Client: The target is 7,8-dihydroneopterin aldolase from Bacteroidales: MCISNIGTIELEGMQFFAFHGVLPEEREEGNLFIVDFKGKYDISAAMDSDELQDTLDYGKIHHIVASEMEIPSKLLENVAGRIARRIEREFPDIISFSISVAKQNPPVEGRAEWSRITVSGGREE

The starting binder is a nanobody: QLQLVESGGGLVQAGGSMRLSCAASRNFEDFMTGWHRQAPGKQRELVAKIFLDITYYADSVKGRFTISRDNTKNTVYLQMNSLKVEDTAVYYCAASHTRTREKYWGQGTQVTVSS

How does it sit on the target?

Consultant: The structures and binding changes here are all computed rather than measured. Numbering is sequential, not by an antibody scheme.

The nanobody covers a hydrophobic patch. In CDR2, Ile54 lies against the target's strand at Gln15, Phe16 and Phe17, Tyr56 spans target Phe17 and Phe19, and Phe51 meets target Leu32. Met32 in CDR1 also touches target Phe17, and framework Leu46 touches target Phe19.

Nearby, Lys49 in CDR2 and Lys103 in CDR3 form salt bridges with target Glu29. Elsewhere in CDR3, Arg101 hydrogen-bonds to the backbone of target Gly30, and Arg99 rests against target Arg111.

Client: What does the first step, I54V+S96K, do?

Consultant: It is expected to reduce affinity. Valine shortens the binder's side chain over target Phe17, while lysine replaces a CDR3 serine that only grazes target Glu29. No reliable pose emerges, so the new contacts are unknown, and this step cannot separate the replacements. The starting design remains the incumbent, our best so far.

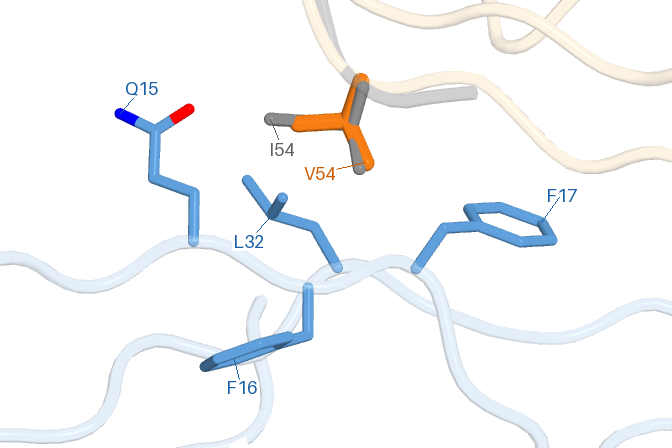
I54V is shown with the old side chain in gray, the new one in orange, and target Gln15, Phe16, Phe17 and Leu32 in blue. Dashes in these pictures mark polar contacts in a single prediction; the description keeps to bonds found in a majority of the models.

Client: And I54Y+S96N?

Consultant: That is predicted to be strongly deleterious. Tyrosine may be too bulky where binder Ile54 meets the target strand, but the placement is uncertain, and the asparagine near target Glu29 could contribute.

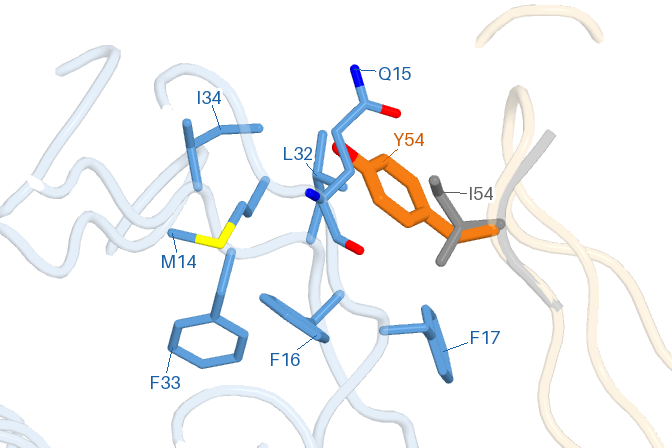
I54Y is overlaid on the incumbent's pose beside target Gln15, Phe16, Phe17 and Leu32.

Client: What about I54W+R99Q?

Consultant: The pair is predicted to destabilize the complex greatly. Glutamine removes a positive charge beside target Arg111, which could ease repulsion, but may also sacrifice packing there. Tryptophan might crowd the strand around target Phe17. Without a dependable structure, both are inferences.

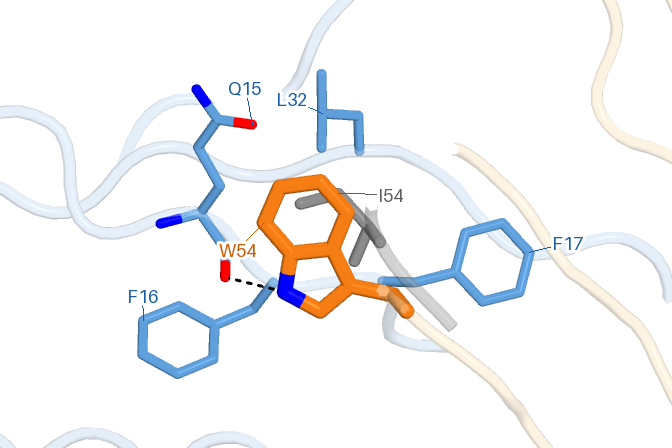
I54W appears with target Gln15, Phe16, Phe17 and Leu32.

Client: How does I54L+R101P fare?

Consultant: It is predicted to be harmful. Leucine changes the branching of the side chain against the target strand. Proline cannot donate the hydrogen bond that binder Arg101 gives target Gly30, and it constrains CDR3. How the variant would sit is unresolved.

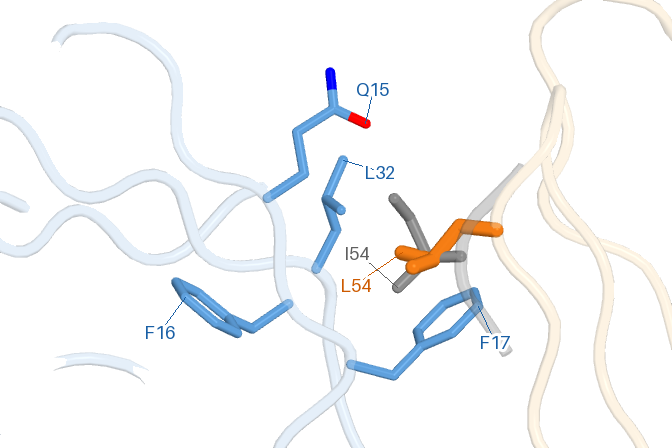
I54L is drawn beside target Gln15, Phe16, Phe17 and Leu32.

Client: And K49R+Y56N?

Consultant: Affinity is expected to fall. Binder Lys49 lies against target Phe17 and engages both the charge and backbone of target Glu29. Arginine keeps the charge but alters the geometry, while asparagine gives up the ring covering target Phe17 and Phe19. Either could matter, and no clear pose distinguishes them.

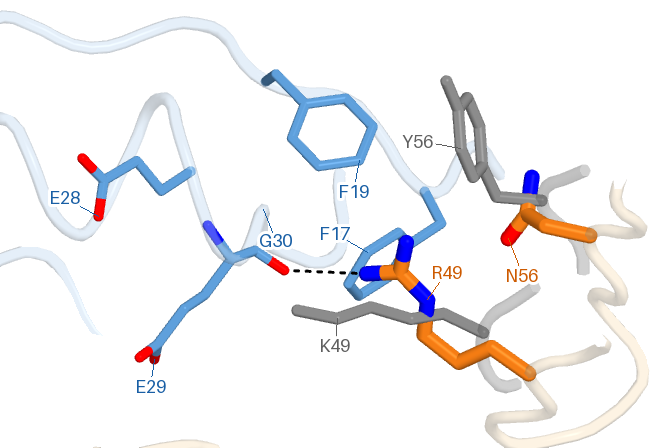
K49R+Y56N is shown with target Phe17, Phe19 and Glu29.

Client: What does R101L do alone?

Consultant: It is predicted to be deleterious. Leucine's side chain cannot hydrogen-bond to target Gly30 as arginine can. Its own contacts are uncertain, but the result suggests that this CDR3 position prefers a donor, a positive charge or both.

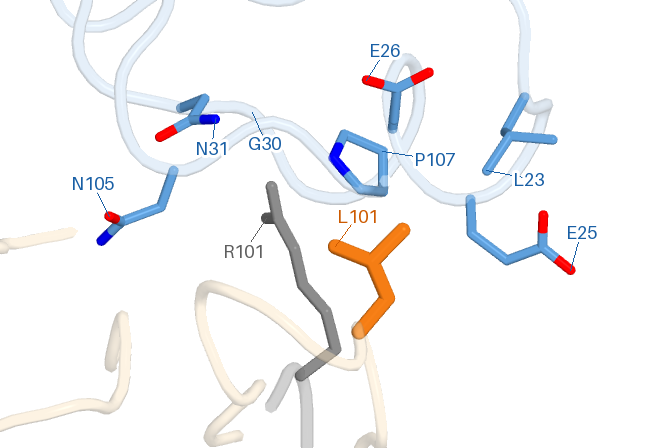
R101L appears near target Glu25, Gly30, Asn31 and Asn105.

Client: What about I54L+Y56G+S96I?

Consultant: This step is expected to reduce affinity. Glycine removes the side chain over target Phe17 and Phe19, leucine reshapes the neighboring packing, and isoleucine brings a hydrophobic group near target Glu29. The variant has no trustworthy placement, and the blame cannot be divided.

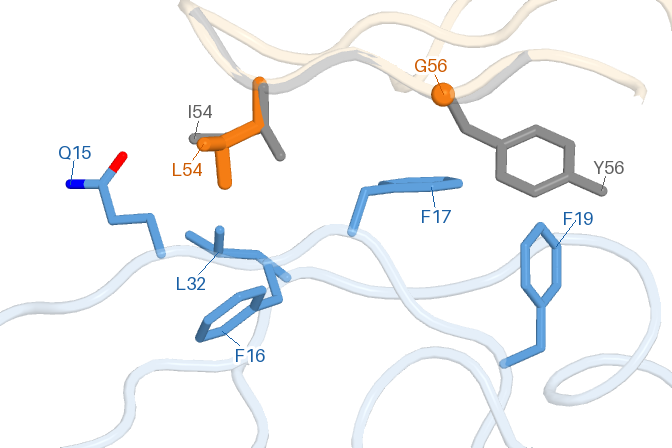
I54L+Y56G is laid onto the incumbent's pose by target Gln15, Phe17 and Phe19.

Client: And Y56F+R99D+R101N?

Consultant: These are predicted to be very harmful together. Phenylalanine retains a ring for target Phe17 and Phe19, and aspartate could attract target Arg111, so simple pairing rules fall short. Asparagine may not reach target Gly30, and CDR3 loses considerable positive charge, but no firm structure supports an explanation.

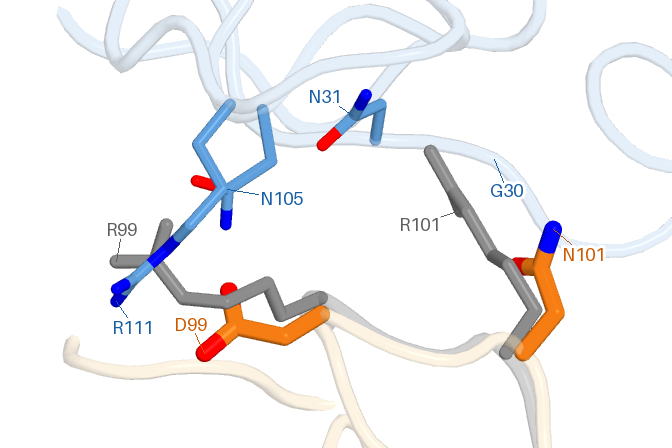
R99D+R101N is overlaid on the incumbent's pose with target Gly30, Asn31, Asn105 and Arg111.

Client: How about K49W+T98Y?

Consultant: A large loss of affinity is expected. Tryptophan cannot reproduce binder Lys49's salt bridge to target Glu29, a plausible cause. Tyrosine also adds bulk in CDR3, where Thr98 only brushes target Asn105. Neither new ring can be positioned reliably.

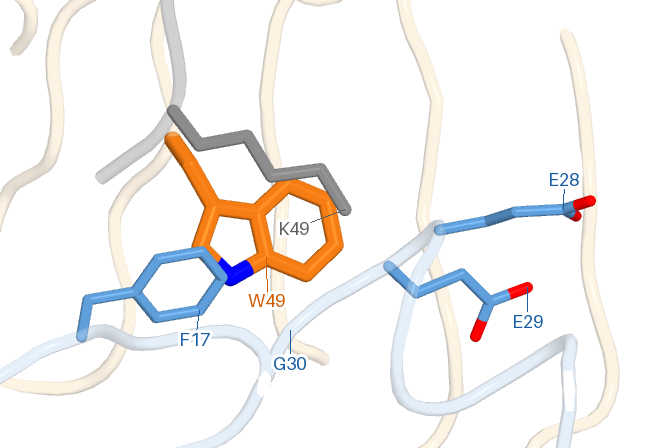
K49W is drawn with target Phe17, Glu28, Glu29 and Gly30.

Client: And M32D+F51A?

Consultant: That is predicted to destabilize the complex severely. Aspartate puts a charge where binder Met32 touches target Phe17, and alanine removes the ring against target Leu32. Both probably weaken the hydrophobic cover, although the resulting arrangement is unknown.

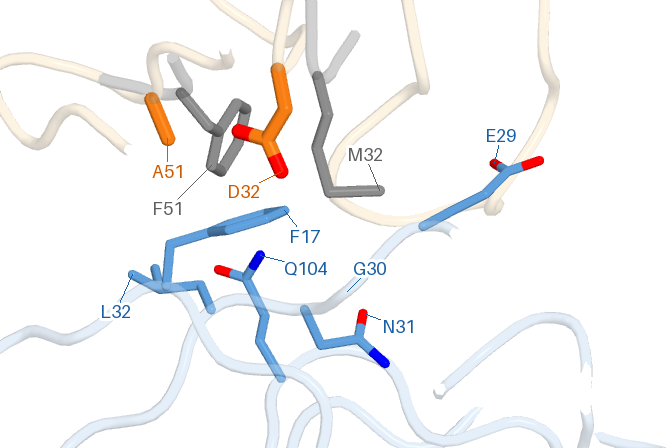
M32D+F51A appears beside target Phe17, Asn31 and Leu32.

Client: What does Y56L do?

Consultant: It is predicted to be harmful. Leucine is hydrophobic, but lacks the flat ring and reach that binder Tyr56 offers target Phe17 and Phe19. Even without a settled pose, this suggests that hydrophobicity alone is insufficient here.

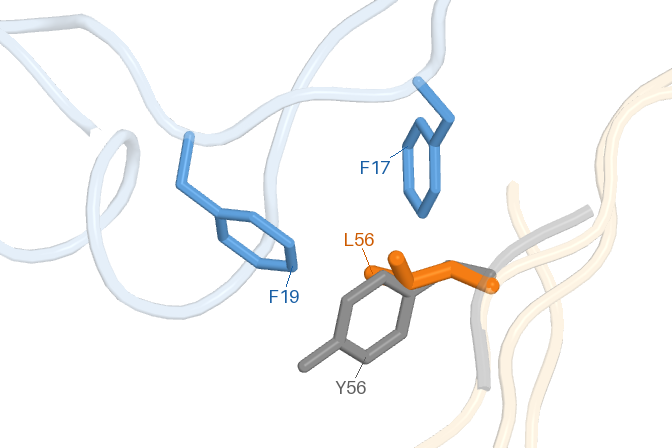
Y56L is shown with target Phe17 and Phe19.

Client: And I54V alone?

Consultant: It is expected to enhance affinity, and this variant becomes the incumbent. Valine touches target Gln15, Phe16 and Phe17 just as isoleucine does, so the contacts do not explain the gain, though the smaller side chain may fit more easily. The comparison also points to S96K as the liability in the first step.

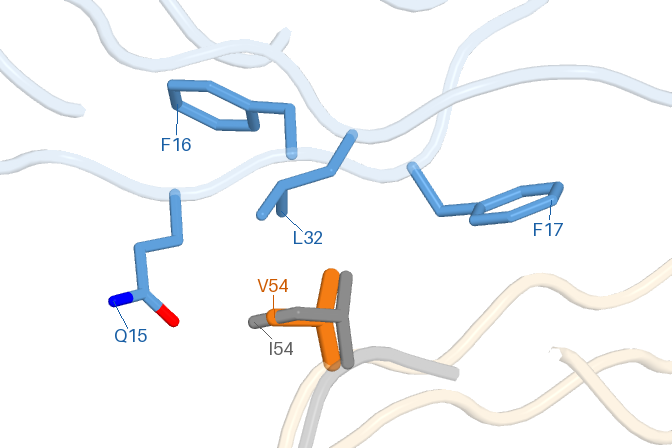
I54V is drawn against target Gln15, Phe16, Phe17 and Leu32.

Client: From there, what about M32E+Y56R+S96R?

Consultant: The combination is predicted to be highly deleterious. Charged side chains replace the methionine and tyrosine covering the target's phenylalanines, probably a poor match. Binder Ser96, which hydrogen-bonds to target Glu29 in the incumbent, is lost too. Whether arginine could take over that contact is unresolved.

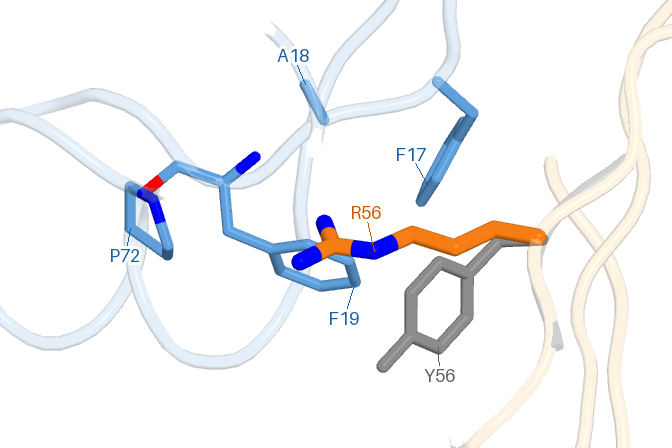
Y56R is laid onto the incumbent's pose near target Phe17, Phe19 and Pro72.

Client: And M32Y+S96E+R101K?

Consultant: That is predicted to be about neutral, so the incumbent stays. Binder Tyr32 keeps methionine's contact with target Phe17, adds packing against target Asn31, and hydrogen-bonds to the target's Gln104 and Leu32 backbone. Binder Lys101 preserves the hydrogen bond that Arg101 now makes to target Asn31. However, binder Glu96 trades a hydrogen bond to target Glu29 for a like charge beside it. Gains and losses may cancel.

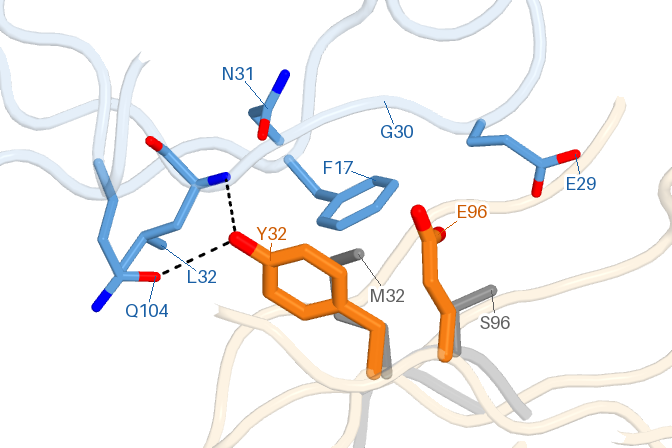
M32Y+S96E appears with target Phe17, Glu29, Asn31, Leu32 and Gln104.

Client: How does F51Y+R101K fare?

Consultant: It is predicted to be beneficial, and both replacements carry forward. Binder Tyr51 retains the ring against target Leu32 and also reaches target Phe17, while binder Lys101 maintains the hydrogen bond to target Asn31. Broader packing may help, but neither replacement is assessed alone.

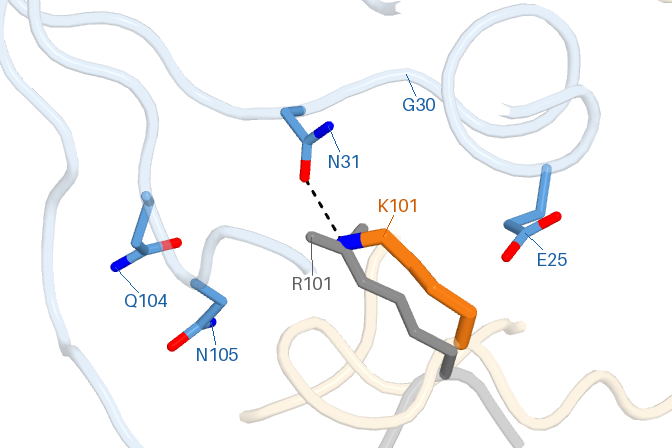
R101K is shown near target Gly30, Asn31 and Asn105.

Client: What about M32L+S96L+K101S?

Consultant: This is expected to reduce affinity sharply. Leucine at binder position 96 cannot make serine's hydrogen bond to target Glu29, and serine at 101 may fall short of target Asn31. M32L also changes the shape presented to target Phe17. These remain possibilities, as no convincing pose emerges.

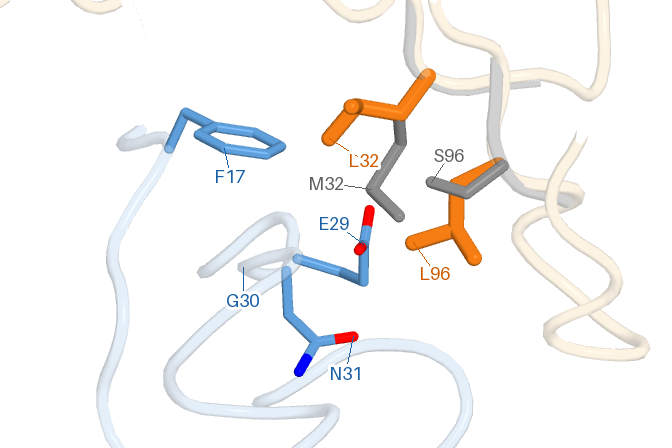
M32L+S96L is overlaid on the incumbent's pose beside target Phe17, Glu29 and Asn31.

Client: And M32I+K49N+Y56L?

Consultant: The prediction is that they greatly destabilize the complex. Asparagine forfeits the salt bridge to target Glu29, leucine replaces the ring on target Phe19, and isoleucine introduces branching beside target Phe17. The new contacts are unclear, though Y56L already carries a predicted cost by itself.

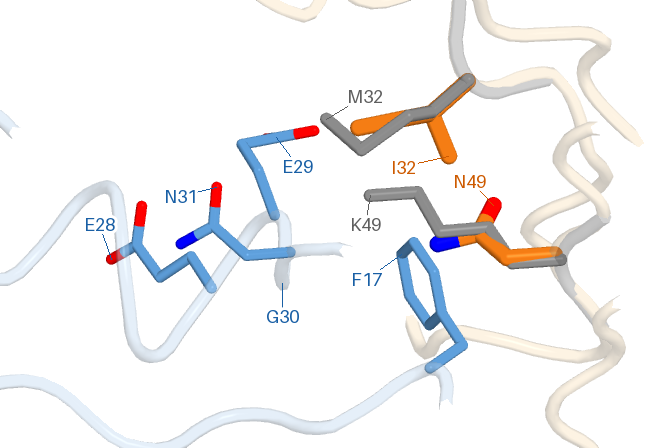
M32I+K49N is placed on the incumbent's pose with target Phe17, Glu29 and Asn31.

Client: How about K49D+Y51H?

Consultant: It is predicted to be very harmful. Aspartate reverses the charge facing target Glu29, probably turning attraction into repulsion. Histidine offers target Phe17 and Leu32 a smaller, more polar ring. The geometry is too uncertain to say more.

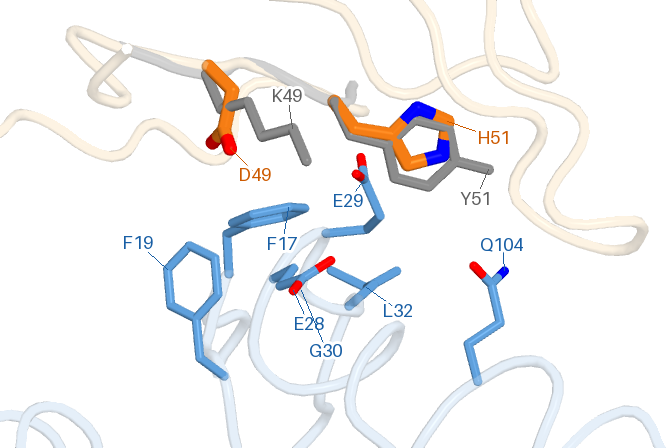
K49D+Y51H is overlaid on the incumbent's pose near target Phe17, Glu29 and Leu32.

Client: And M32Y+T33S+L52N?

Consultant: This step is predicted to stabilize the complex, and all three replacements are kept. Where methionine meets only target Phe17, binder Tyr32 again adds packing against target Asn31 and hydrogen bonds to the target's Gln104 and Leu32 backbone. CDR1 position 33 has no persistent contact before or after, and L52N in CDR2 gives up a glancing touch on target Leu32. Binder Tyr56 also regains contact with target Phe17. The new tyrosine is the most visible explanation, but its companions could act through loop shape.

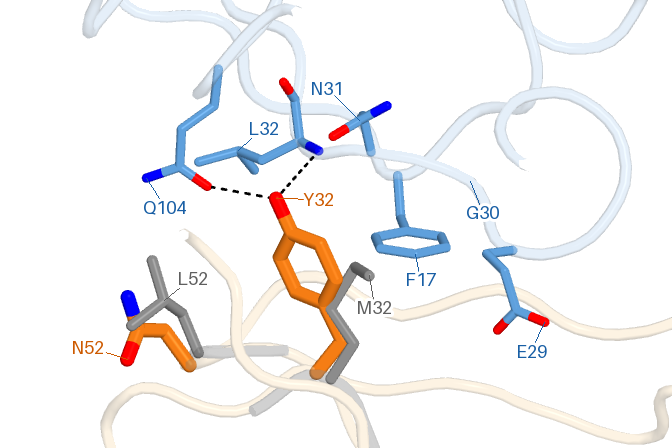
M32Y+L52N is drawn with target Phe17, Asn31, Leu32 and Gln104.

Client: Which design is best overall?

Consultant: The one carrying M32Y+T33S+F51Y+L52N+I54V+R101K: QLQLVESGGGLVQAGGSMRLSCAASRNFEDFYSGWHRQAPGKQRELVAKIYNDVTYYADSVKGRFTISRDNTKNTVYLQMNSLKVEDTAVYYCAASHTRTKEKYWGQGTQVTVSS

Its interface is confidently predicted, and its expected affinity is far above the starting design's. The model also shows a salt bridge from framework Lys62 to target Glu70, and a hydrogen bond between the backbone of binder Thr98 and target Asn105.

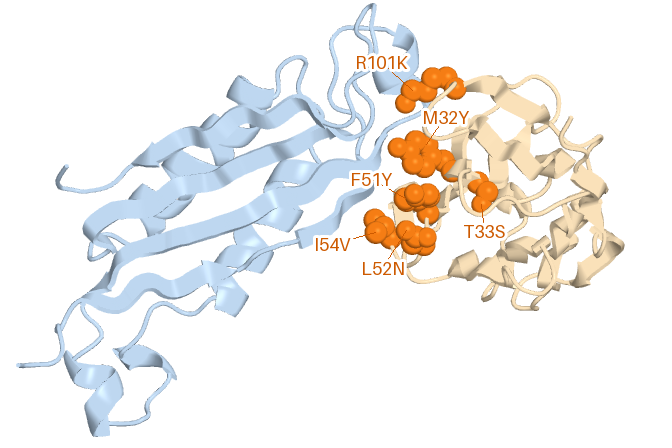
The whole final complex shows the target in pale blue and the binder in pale orange, with changed side chains as orange spheres.

Client: So what does this target want from a binder?

Consultant: The predictions favor closely fitted cover over target Phe17, Phe19 and Leu32. On the binder, that means compact valine at 54 and aromatic rings at 51 and 56, supported by Leu46. Tyrosine at 32 adds hydrogen bonds at the patch's edge. The preferences at 54 and 56 have support from single replacements, whereas those at 32 and 51 rest on combinations.

Around the patch, the predictions favor binder Lys49 and Lys103 paired with target Glu29, although Lys103 is never varied. They also favor lysine or arginine at binder position 101, within reach of target Asn31, and serine is the safest choice at 96.

They argue against leucine at binder positions 56 and 101, and lysine at 96. Less directly, they discourage large rings at 54, acids at 32 and giving up Lys49. Binder Arg99 beside target Arg111 looks like an obvious thing to repair, yet both combinations that replace it are predicted to be strongly deleterious.